# Fitting an antibody to an arginine-rich helix

Our starting design was an antibody Fv whose loops sat across a helix of UPF0102 protein SAMN02910369_01729, from Eubacteriales. Every structure here was modelled, so every binding effect is a prediction rather than a measurement.

The target, possibly one domain of the protein: MENKRRLGAKWERIVADYLRDQGYVILEMNYRTRYSEIDVVAQDSRDLVFVEVKYRTTAAAGDPLESITPTKIRRIRNAALSFLRDKGYDIDNTSIRFDAVGVLGDKINHIKNAF

The starting design: VH: EVQLVESGGGLIQPGGSLRLSCVVSGFTIRFFEMSWIRQAPGKGLEWVSVIIVKNIAAYADSVKGRFTISRDSSQNTLYLQMNSLRAEDTAVYYCARYDLGFTAWGQGTLVTVSS VL: DIQMTQSPSPLSASVGDRVTITCQASQDIRRFLNWYQQKPGKAPKLLIHDASKLQAGVPSRFSGSGSGTDFTFTISSLQPEDIATYYCQQDYTALDTFGGGTKVEIK

Computed backbone of the complex, before any changes:
Amino acid sequence: MENKRRLGAKWERIVADYLRDQGYVILEMNYRTRYSEIDVVAQDSRDLVFVEVKYRTTAAAGDPLESITPTKIRRIRNAALSFLRDKGYDIDNTSIRFDAVGVLGDKINHIKNAF
Amino acid sequence: EVQLVESGGGLIQPGGSLRLSCVVSGFTIRFFEMSWIRQAPGKGLEWVSVIIVKNIAAYADSVKGRFTISRDSSQNTLYLQMNSLRAEDTAVYYCARYDLGFTAWGQGTLVTVSS
Amino acid sequence: DIQMTQSPSPLSASVGDRVTITCQASQDIRRFLNWYQQKPGKAPKLLIHDASKLQAGVPSRFSGSGSGTDFTFTISSLQPEDIATYYCQQDYTALDTFGGGTKVEIK
């Protein structure tokens, strides 16, 4: 989490450009609650998509999903629930998706429905 | 109105198996973390297991390898498969919805493991 | 696993007393600490989440404080209906460990 803030707008621009090229409409970047953050909230057709971005400087760090724990999933999903409530979505009637995007330099590894 | 109703408890011999069910209403089970929490007679609360997303689950060490949490989102039902039951598994079993704490609980179902 | 140590247990007090229950985590859990009330034969009821945030409908005599490893639950003026067992619980990890409980009795 700290690493993405220190990298500033670079990963934001890379991921935003990628998602827009894939046809997504970006709704929010860096949506924060007191204890967690959603990196990107986007619309992909009917799906409201919550994106976790993992930025890496080396390939040695492995697959972006290999380190996702139940605890991290809880925090991301709690933040997503907060977003839904804050923006007035009907949780039961909203199509929701959680994606992971790995960024290594300019290379993107996008996993839909990652969790 | 949110409701959780556990069933499937009963008397079983050591080494036996039981499957607990929790039928929920007033919310969509797949959008929330769901847990089983148990309480042995006269004892405190002990967290047993959680299911989060895509069958990603965690278990207390005392039940790992013997218990399996699962859910059927089409029936809004949570399950706990309990195998190789032991006397120390005797407890009231609650299902609970996690939403920044366990905000909704069933009334529990009693499992008694005795010869 | 994060161990939660709760004290005292049990606790006897008179109506009107200030009651204090403590909970200690085996590691820094920031403010990820919840408090529950359980009356005999009933399911637990969430009173406080995020260390200090009262749930809707919970009387203001209940309060929580603390962060890191040391947490406190207080009933400012004990009422007869507050006879119950109180539990702390960490949700810093998805393993959701509970404290051992504090049974509060009226003298």
């Amino acid at each position: 989490m700290e690493n993405k803030r220190r990298l500033g707008a670079k990963w934001e621009r890379i991921v935003a450009d990628y998602l827009r090229d894939q046809g997504y409409v970006i709704l929010e970047m860096n949506y924060r609650t007191r204890y967690s953050e959603i990196d990107v909230v986007a619309q992909d057709s009917r799906d409201l998509v919550f994106v976790e971005v993992k930025y890496r400087t080396t390939a040695a760090a492995g697959d972006p999903l290999e380190s996702i724990t139940p605890t991290k999933i809880r925090r991301i999903r709690n933040a997503a629930l907060s977003f839904l409530r804050d923006k007035g979505y009907d949780i039961d009637n909203t199509s929701i998706r959680f994606d992971a995007v790995g960024v290594l330099g300019d290379k993107i590894n996008h996993i839909k429905n990652a969790f | 109105e949110v409701q959780l109703v556990e069933s499937g408890g009963g008397l079983i011999q050591p080494g036996g198996s039981l499957r607990l069910s929790c039928v929920v209403s007033g919310f969509t089970i797949r959008f929330f973390e769901m847990s089983w929490i148990r309480q042995a007679p006269g004892k405190g609360l002990e967290w047993v297991s959680v299911i989060i997303v895509k069958n990603i689950a965690a278990y207390a060490d005392s039940v790992k390898g013997r218990f399996t949490i699962s859910r059927d989102s089409s029936q809004n039902t949570l399950y706990l498969q309990m195998n190789s039951l032991r006397a120390e598994d005797t407890a009231v079993y609650y299902c609970a919805r996690y939403d920044l704490g366990f905000t909704a609980w069933g009334q529990g179902t009693l499992v008694t493991v005795s010869s | 696993d994060i161990q939660m140590t709760q004290s005292p247990s049990p606790l006897s007090a008179s109506v009107g007393d200030r009651v204090t229950i403590t909970c200690q985590a085996s590691q820094d859990i920031r403010r990820f600490l919840n408090w529950y009330q359980q009356k005999p034969g009933k399911a637990p009821k969430l009173l406080i989440h995020d260390a200090s945030k009262l749930q809707a409908g919970v009387p203001s005599r209940f309060s929580g404080s603390g962060s890191g490893t040391d947490f406190t639950f207080t009933i400012s003026s004990l009422q007869p209906e507050d006879i119950a067992t109180y539990y702390c619980q960490q949700d810093y990890t998805a393993l959701d460990t509970f404290g051992g409980g504090t049974k509060v009795e009226i003298k």

H: and L: mark heavy- and light-chain residues, numbered sequentially along each chain; unprefixed residues are the target's. H:Glu33 and L:Asp96 formed salt bridges with Arg74, H:Asp99 with Arg85, and L:Asp50 with Arg34. CDR-H2 covered Pro70 and Ile73. Each variant was built on the best design so far, the template.

## 1. CDR-H1, H3 and L3

We begin with H:glutamate 33 to aspartate, H:tyrosine 98 to histidine and L:alanine 94 to glutamine. Both heavy-chain residues had packed against Arg74, while the alanine met Pro70 and Thr71. Incorporating these mutations was predicted to reduce affinity sharply. No reliable pose emerged; perhaps the shorter acid and smaller ring held Arg74 poorly.

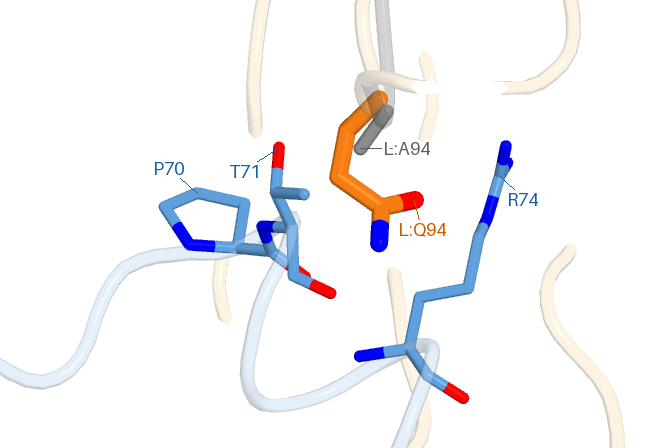
L:alanine 94 to glutamine, overlaid on the template's pose near Pro70, Thr71 and Arg74, with the old side chain gray, the new orange and the target blue. Only one of the repeated predictions is pictured each time, with dashes for its possible hydrogen bonds; the text goes by what most predictions agree on, which may be fewer bonds.

## 2. CDR-H2 and H3

H:isoleucine 52 to glutamate came with H:leucine 100 to serine. The isoleucine had rested on Pro70 and Ile73, the leucine on Asn78. In this binder, the pair greatly reduced predicted binding. The pose was uncertain, but both mutations removed nonpolar packing surface, a plausible cost.

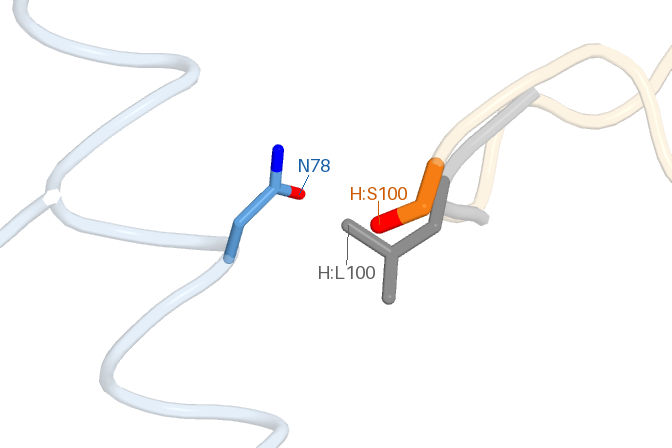
H:leucine 100 to serine, overlaid on the template's pose beside Asn78.

## 3. CDR-H1 and L3

Next came H:phenylalanine 32 to methionine and L:threonine 93 to isoleucine. The ring had grazed Leu81, and the threonine had a backbone hydrogen bond with Arg74. According to the prediction, this variant bound worse than the template. Without a dependable pose, the cause stayed open.

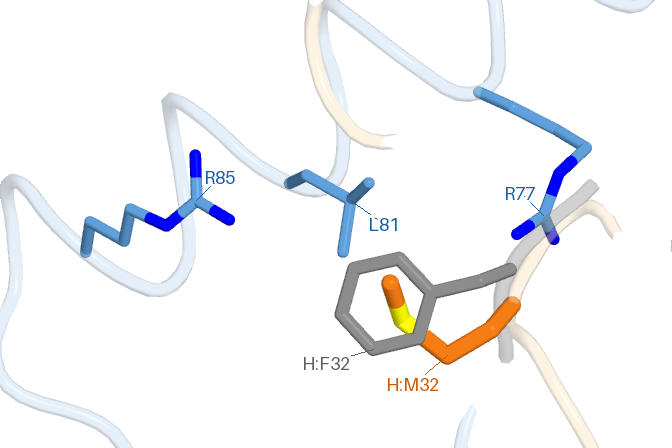
H:phenylalanine 32 to methionine, with Arg77, Leu81 and Arg85.

## 4. CDR-H1 and H2

H:phenylalanine 31 to methionine accompanied H:lysine 54 to glycine. The ring had lain against Ile91 and Ile96, the lysine against Asn113. Modelled with the target, this variant was seemingly a stronger binder, and became the template. H:Met31 kept Ile96 and gained a backbone hydrogen bond with Arg77; H:Gly54 made no lasting contact. Methionine's flexibility may have helped, as may shedding positive charge near a basic surface.

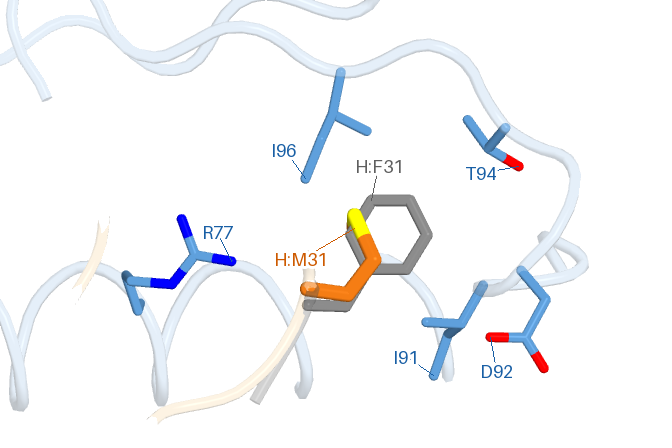
H:phenylalanine 31 to methionine, with Arg77, Ile91 and Ile96.

## 5. CDR-H3

H:tyrosine 98 to phenylalanine removed just the hydroxyl from a ring lying against Arg74. This yielded a binder predicted to grip far less firmly than the template. No trustworthy pose remained. The hydroxyl apparently mattered, perhaps through hydrogen bonding that a bare ring cannot supply.

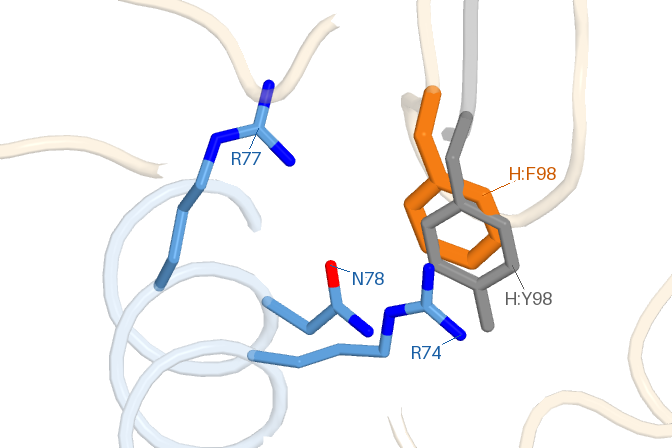
H:tyrosine 98 to phenylalanine, with Arg74, Arg77 and Asn78.

## 6. CDR-H3 and L2

This variant combined H:tyrosine 98 to arginine, H:leucine 100 to isoleucine and L:lysine 53 to arginine. The original residues had neighboured Arg74, Asn78 and Arg34, respectively. Against the template, it lost heavily on predicted affinity. Its placement was unclear, but losing the tyrosine again, now for a charge that could repel Arg74, was a likely contributor.

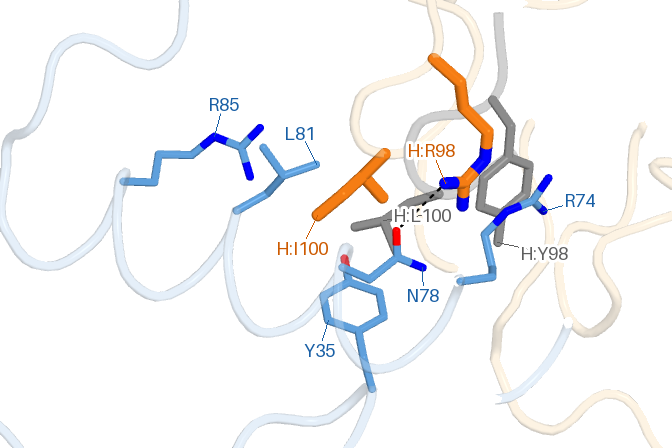
H:leucine 100 to isoleucine and H:tyrosine 98 to arginine, with Arg74, Asn78 and Leu81.

## 7. CDR-L1 and L3

L:phenylalanine 32 to lysine joined L:alanine 94 to isoleucine, at positions touching Tyr35 and Pro70, respectively. Incorporating both was predicted to lower affinity. The lysine still met Tyr35 and the isoleucine additionally reached Arg74, but H:Ile56 lost Ile73. Added bulk may have shifted the fit, or lysine may have partnered Tyr35 less well than a ring.

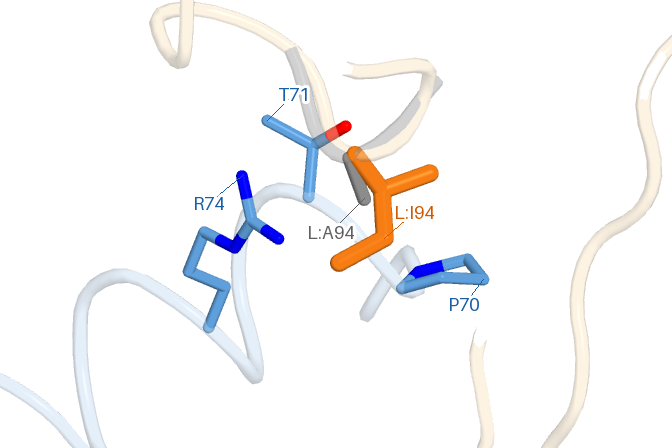
L:alanine 94 to isoleucine, with Pro70, Thr71 and Arg74.

## 8. CDR-H3

H:leucine 100 to phenylalanine enlarged the side chain resting on Asn78. In this binder, the mutation boosted predicted binding, and we carried it forward. The ring kept that contact, although H:Phe32 lost Leu81 and H:Arg30 lost a backbone hydrogen bond with Arg77. A broader face probably covered the helix better, though the contacts alone did not explain the gain.

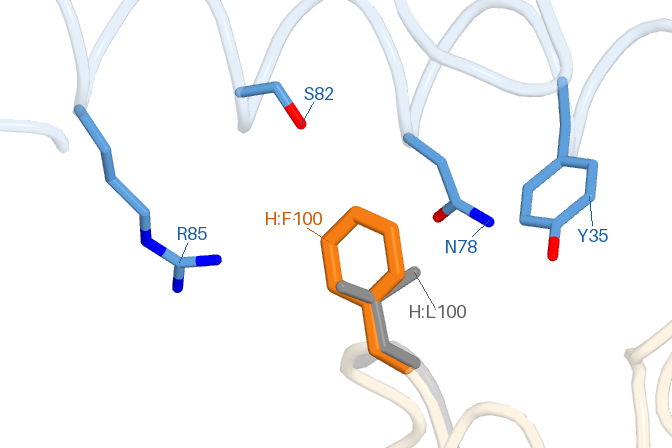
H:leucine 100 to phenylalanine, with Tyr35, Asn78, Ser82 and Arg85.

## 9. CDR-H2 and L3

H:isoleucine 52 to valine was paired with L:tyrosine 92 to glutamate. The isoleucine had covered Pro70 and Ile73, and the tyrosine had leaned on Arg75. According to the prediction, the variant bound better, so it became the template. Valine kept both partners, glutamate formed a salt bridge with Arg75, and H:Met31 reached Phe98. Either a snugger fit or the charge pairing could have been responsible.

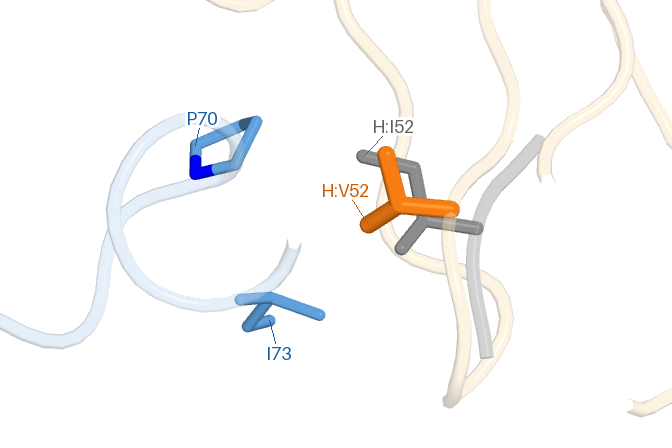
H:isoleucine 52 to valine, with Pro70 and Ile73.

## 10. The three heavy-chain loops

Here we had H:isoleucine 29 to phenylalanine, H:valine 53 to leucine and H:phenylalanine 102 to tyrosine. Only the valine had steadily touched the target, at Arg77, Phe98 and Phe115. The modelled variant appeared to be a stronger binder, and all three mutations stayed. Leucine kept those partners, H:Tyr102 brushed Arg74, H:Phe29 stayed off the interface, and H:Phe100 reached Leu81. Fuller nonpolar packing was a plausible reason, though no mutation was isolated.

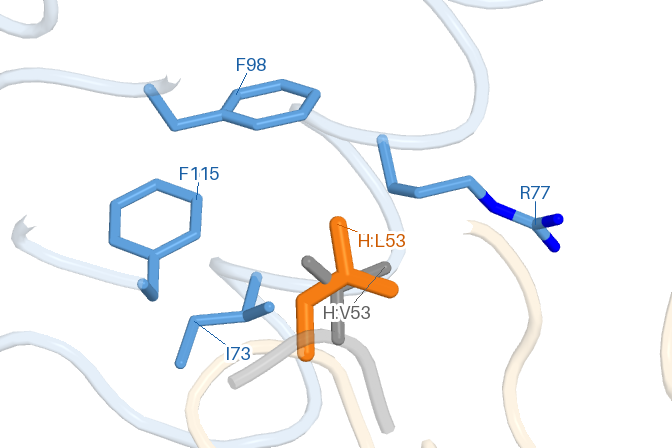
H:valine 53 to leucine, with Ile73, Arg77, Phe98 and Phe115.

## 11. CDR-H1, L1 and L3

H:phenylalanine 27 to tyrosine came with L:phenylalanine 32 to arginine and L:glutamate 92 to isoleucine. The first had lacked a steady partner; the others had met Tyr35 and Arg75. Together they yielded a binder expected to grip less firmly. H:Tyr27 reached Asp92 and L:Arg32 stayed on Tyr35, but the Arg75 salt bridge vanished. Making the light chain more positive may have suited this basic surface poorly.

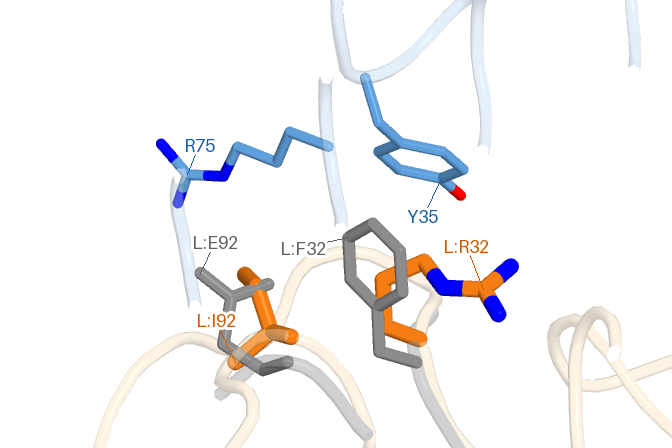
L:glutamate 92 to isoleucine and L:phenylalanine 32 to arginine, with Tyr35 and Arg75.

## 12. CDR-H1, H2 and L2

Next were H:threonine 28 to lysine, H:glycine 54 to valine and L:aspartate 50 to serine. Threonine had hydrogen-bonded to Asp92, glycine had skimmed Phe115, and aspartate had paired with Arg34. Against the template, this variant lost on computed affinity. Lysine made backbone hydrogen bonds with Asp92 and Thr94, but these probably could not offset losing the Arg34 salt bridge and the packing on Phe98 and Leu81.

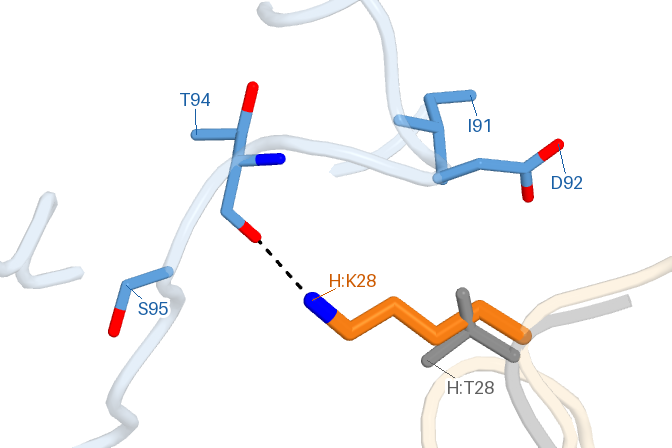
H:threonine 28 to lysine, with Ile91, Asp92, Thr94 and Ser95.

## 13. CDR-H1 and L1

H:glutamate 33 to tryptophan accompanied L:arginine 30 to leucine. The glutamate had bridged to Arg74; the arginine had sat near the like-charged Arg75. Incorporating the pair was predicted to cut affinity severely, and no convincing pose formed. Replacing Arg74's acidic partner with a bulky ring likely outweighed any relief from repulsion.

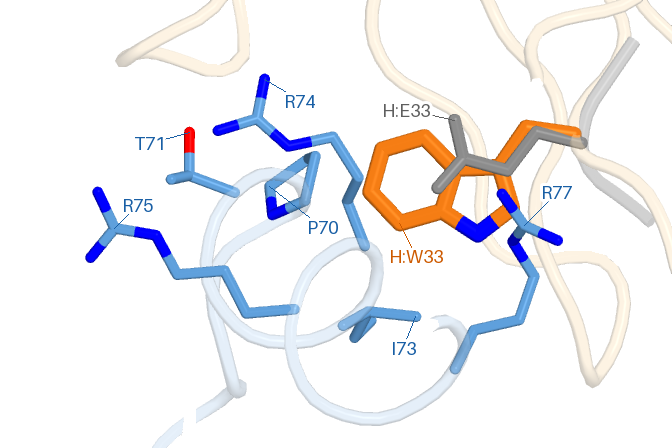
H:glutamate 33 to tryptophan, with Ile73, Arg74 and Arg77.

## 14. CDR-H2

H:valine 52 to isoleucine restored the original residue over Pro70 and Ile73, while H:alanine 57 to tyrosine enlarged one that grazed Pro70. In this binder, they greatly weakened predicted binding. Both positions kept their contacts, but H:Ala58 lost Pro70 and H:Phe100 lost Leu81. The extra bulk may have unseated the loop.

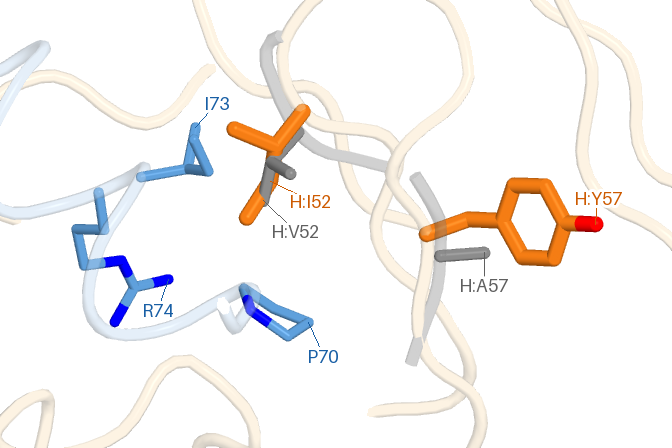
H:valine 52 to isoleucine and H:alanine 57 to tyrosine, with Pro70, Ile73 and Arg74.

## 15. CDR-H1 and H2

H:arginine 30 to methionine joined H:glycine 54 to leucine. The arginine had hydrogen-bonded to Ile96's backbone, and the glycine had skimmed Phe115. According to the prediction, this variant bound far worse. Leucine settled against Phe115, but methionine merely brushed Arg77, and H:Phe100 lost Leu81. The missing hydrogen bond may have mattered, or the loop may have needed glycine's flexibility.

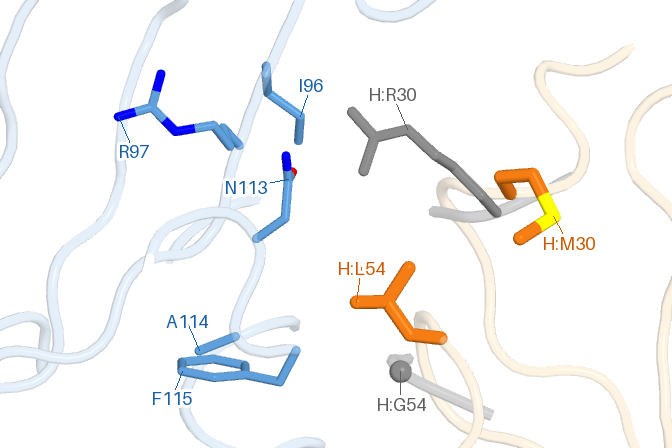
H:arginine 30 to methionine and H:glycine 54 to leucine, with Ile96, Arg97 and Phe115.

## 16. CDR-H2 and L3

H:valine 50 to arginine and L:aspartate 91 to tyrosine changed residues at the fringe of Arg74. In the model, this variant looked a much weaker binder. Its pose was unresolved; added bulk and a more positive charge plausibly made Arg74's surroundings inhospitable.

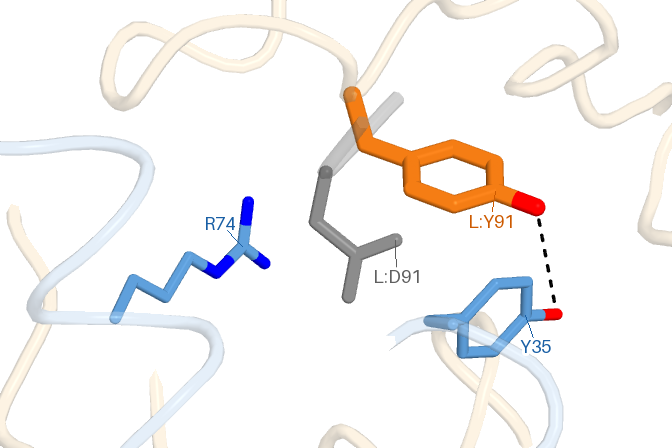
L:aspartate 91 to tyrosine, with Tyr35 and Arg74.

## 17. CDR-L3

L:glutamate 92 to lysine reversed the charge paired with Arg75. It yielded a binder predicted to grip about as firmly as the template, which we kept. Lysine only grazed Thr71, and L:Arg30 no longer crowded Arg75. The salt bridge therefore seemed dispensable, perhaps because relieved repulsion compensated. That cast doubt on its role in variants 9 and 11.

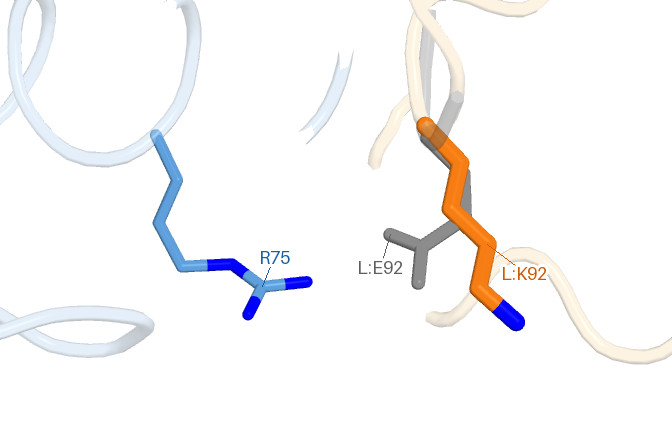
L:glutamate 92 to lysine, with Arg75.

## 18. CDR-H1 and L3

H:glutamate 33 to serine came with L:glutamate 92 to aspartate, changing acids that had bridged to Arg74 and Arg75, respectively. Against the template, the variant lost badly on predicted affinity. Aspartate preserved its salt bridge, whereas serine only brushed Arg74 and Arg77. Since L:92 had tolerated even lysine, losing H:Glu33 was the likelier cause.

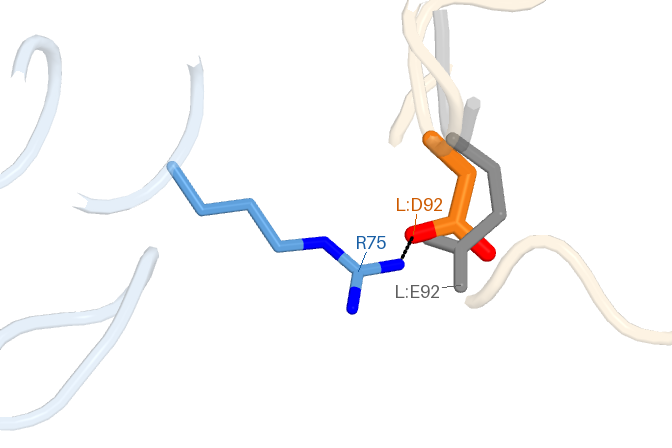
L:glutamate 92 to aspartate, with Arg75.

## What this target wants

The best design was variant 10, which carried the mutations of variants 4, 8 and 9 and was predicted to bind far better than the start.

Its sequence: VH: EVQLVESGGGLIQPGGSLRLSCVVSGFTFRMFEMSWIRQAPGKGLEWVSVIVLGNIAAYADSVKGRFTISRDSSQNTLYLQMNSLRAEDTAVYYCARYDFGYTAWGQGTLVTVSS VL: DIQMTQSPSPLSASVGDRVTITCQASQDIRRFLNWYQQKPGKAPKLLIHDASKLQAGVPSRFSGSGSGTDFTFTISSLQPEDIATYYCQQDETALDTFGGGTKVEIK

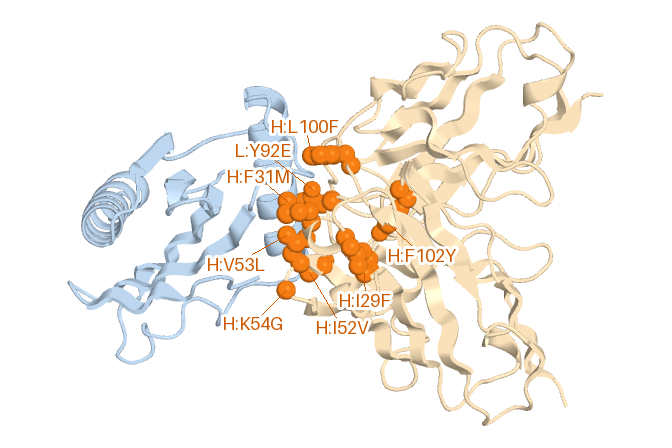
The whole final complex, with the target pale blue, the binder pale orange and the changed side chains as orange spheres.

The predictions favored a cradle for Arg74: acids at H:33 and L:96, and tyrosine at H:98, hydroxyl included. Every variant that replaced H:Glu33 fared much worse, though each carried other mutations. Acids also stayed opposite Arg34 and Arg85, at L:50 and H:99, whereas the charge at L:92 mattered little.

Around that cradle, they favored well-sized nonpolar side chains. Phenylalanine at H:100, over Asn78 and Leu81, earned its place alone. H:Val52 on Pro70 and Ile73, H:Leu53 on Phe98 and Phe115, and H:Met31 on Ile96 each arrived with other mutations. More tentatively, the predictions favored keeping H:Arg30 for Ile96's backbone, glycine at H:54 and a ring at L:32 against Tyr35. They disfavored extra bulk around Pro70, polar replacements in the nonpolar patches, and crowding or positive charge beside Arg74.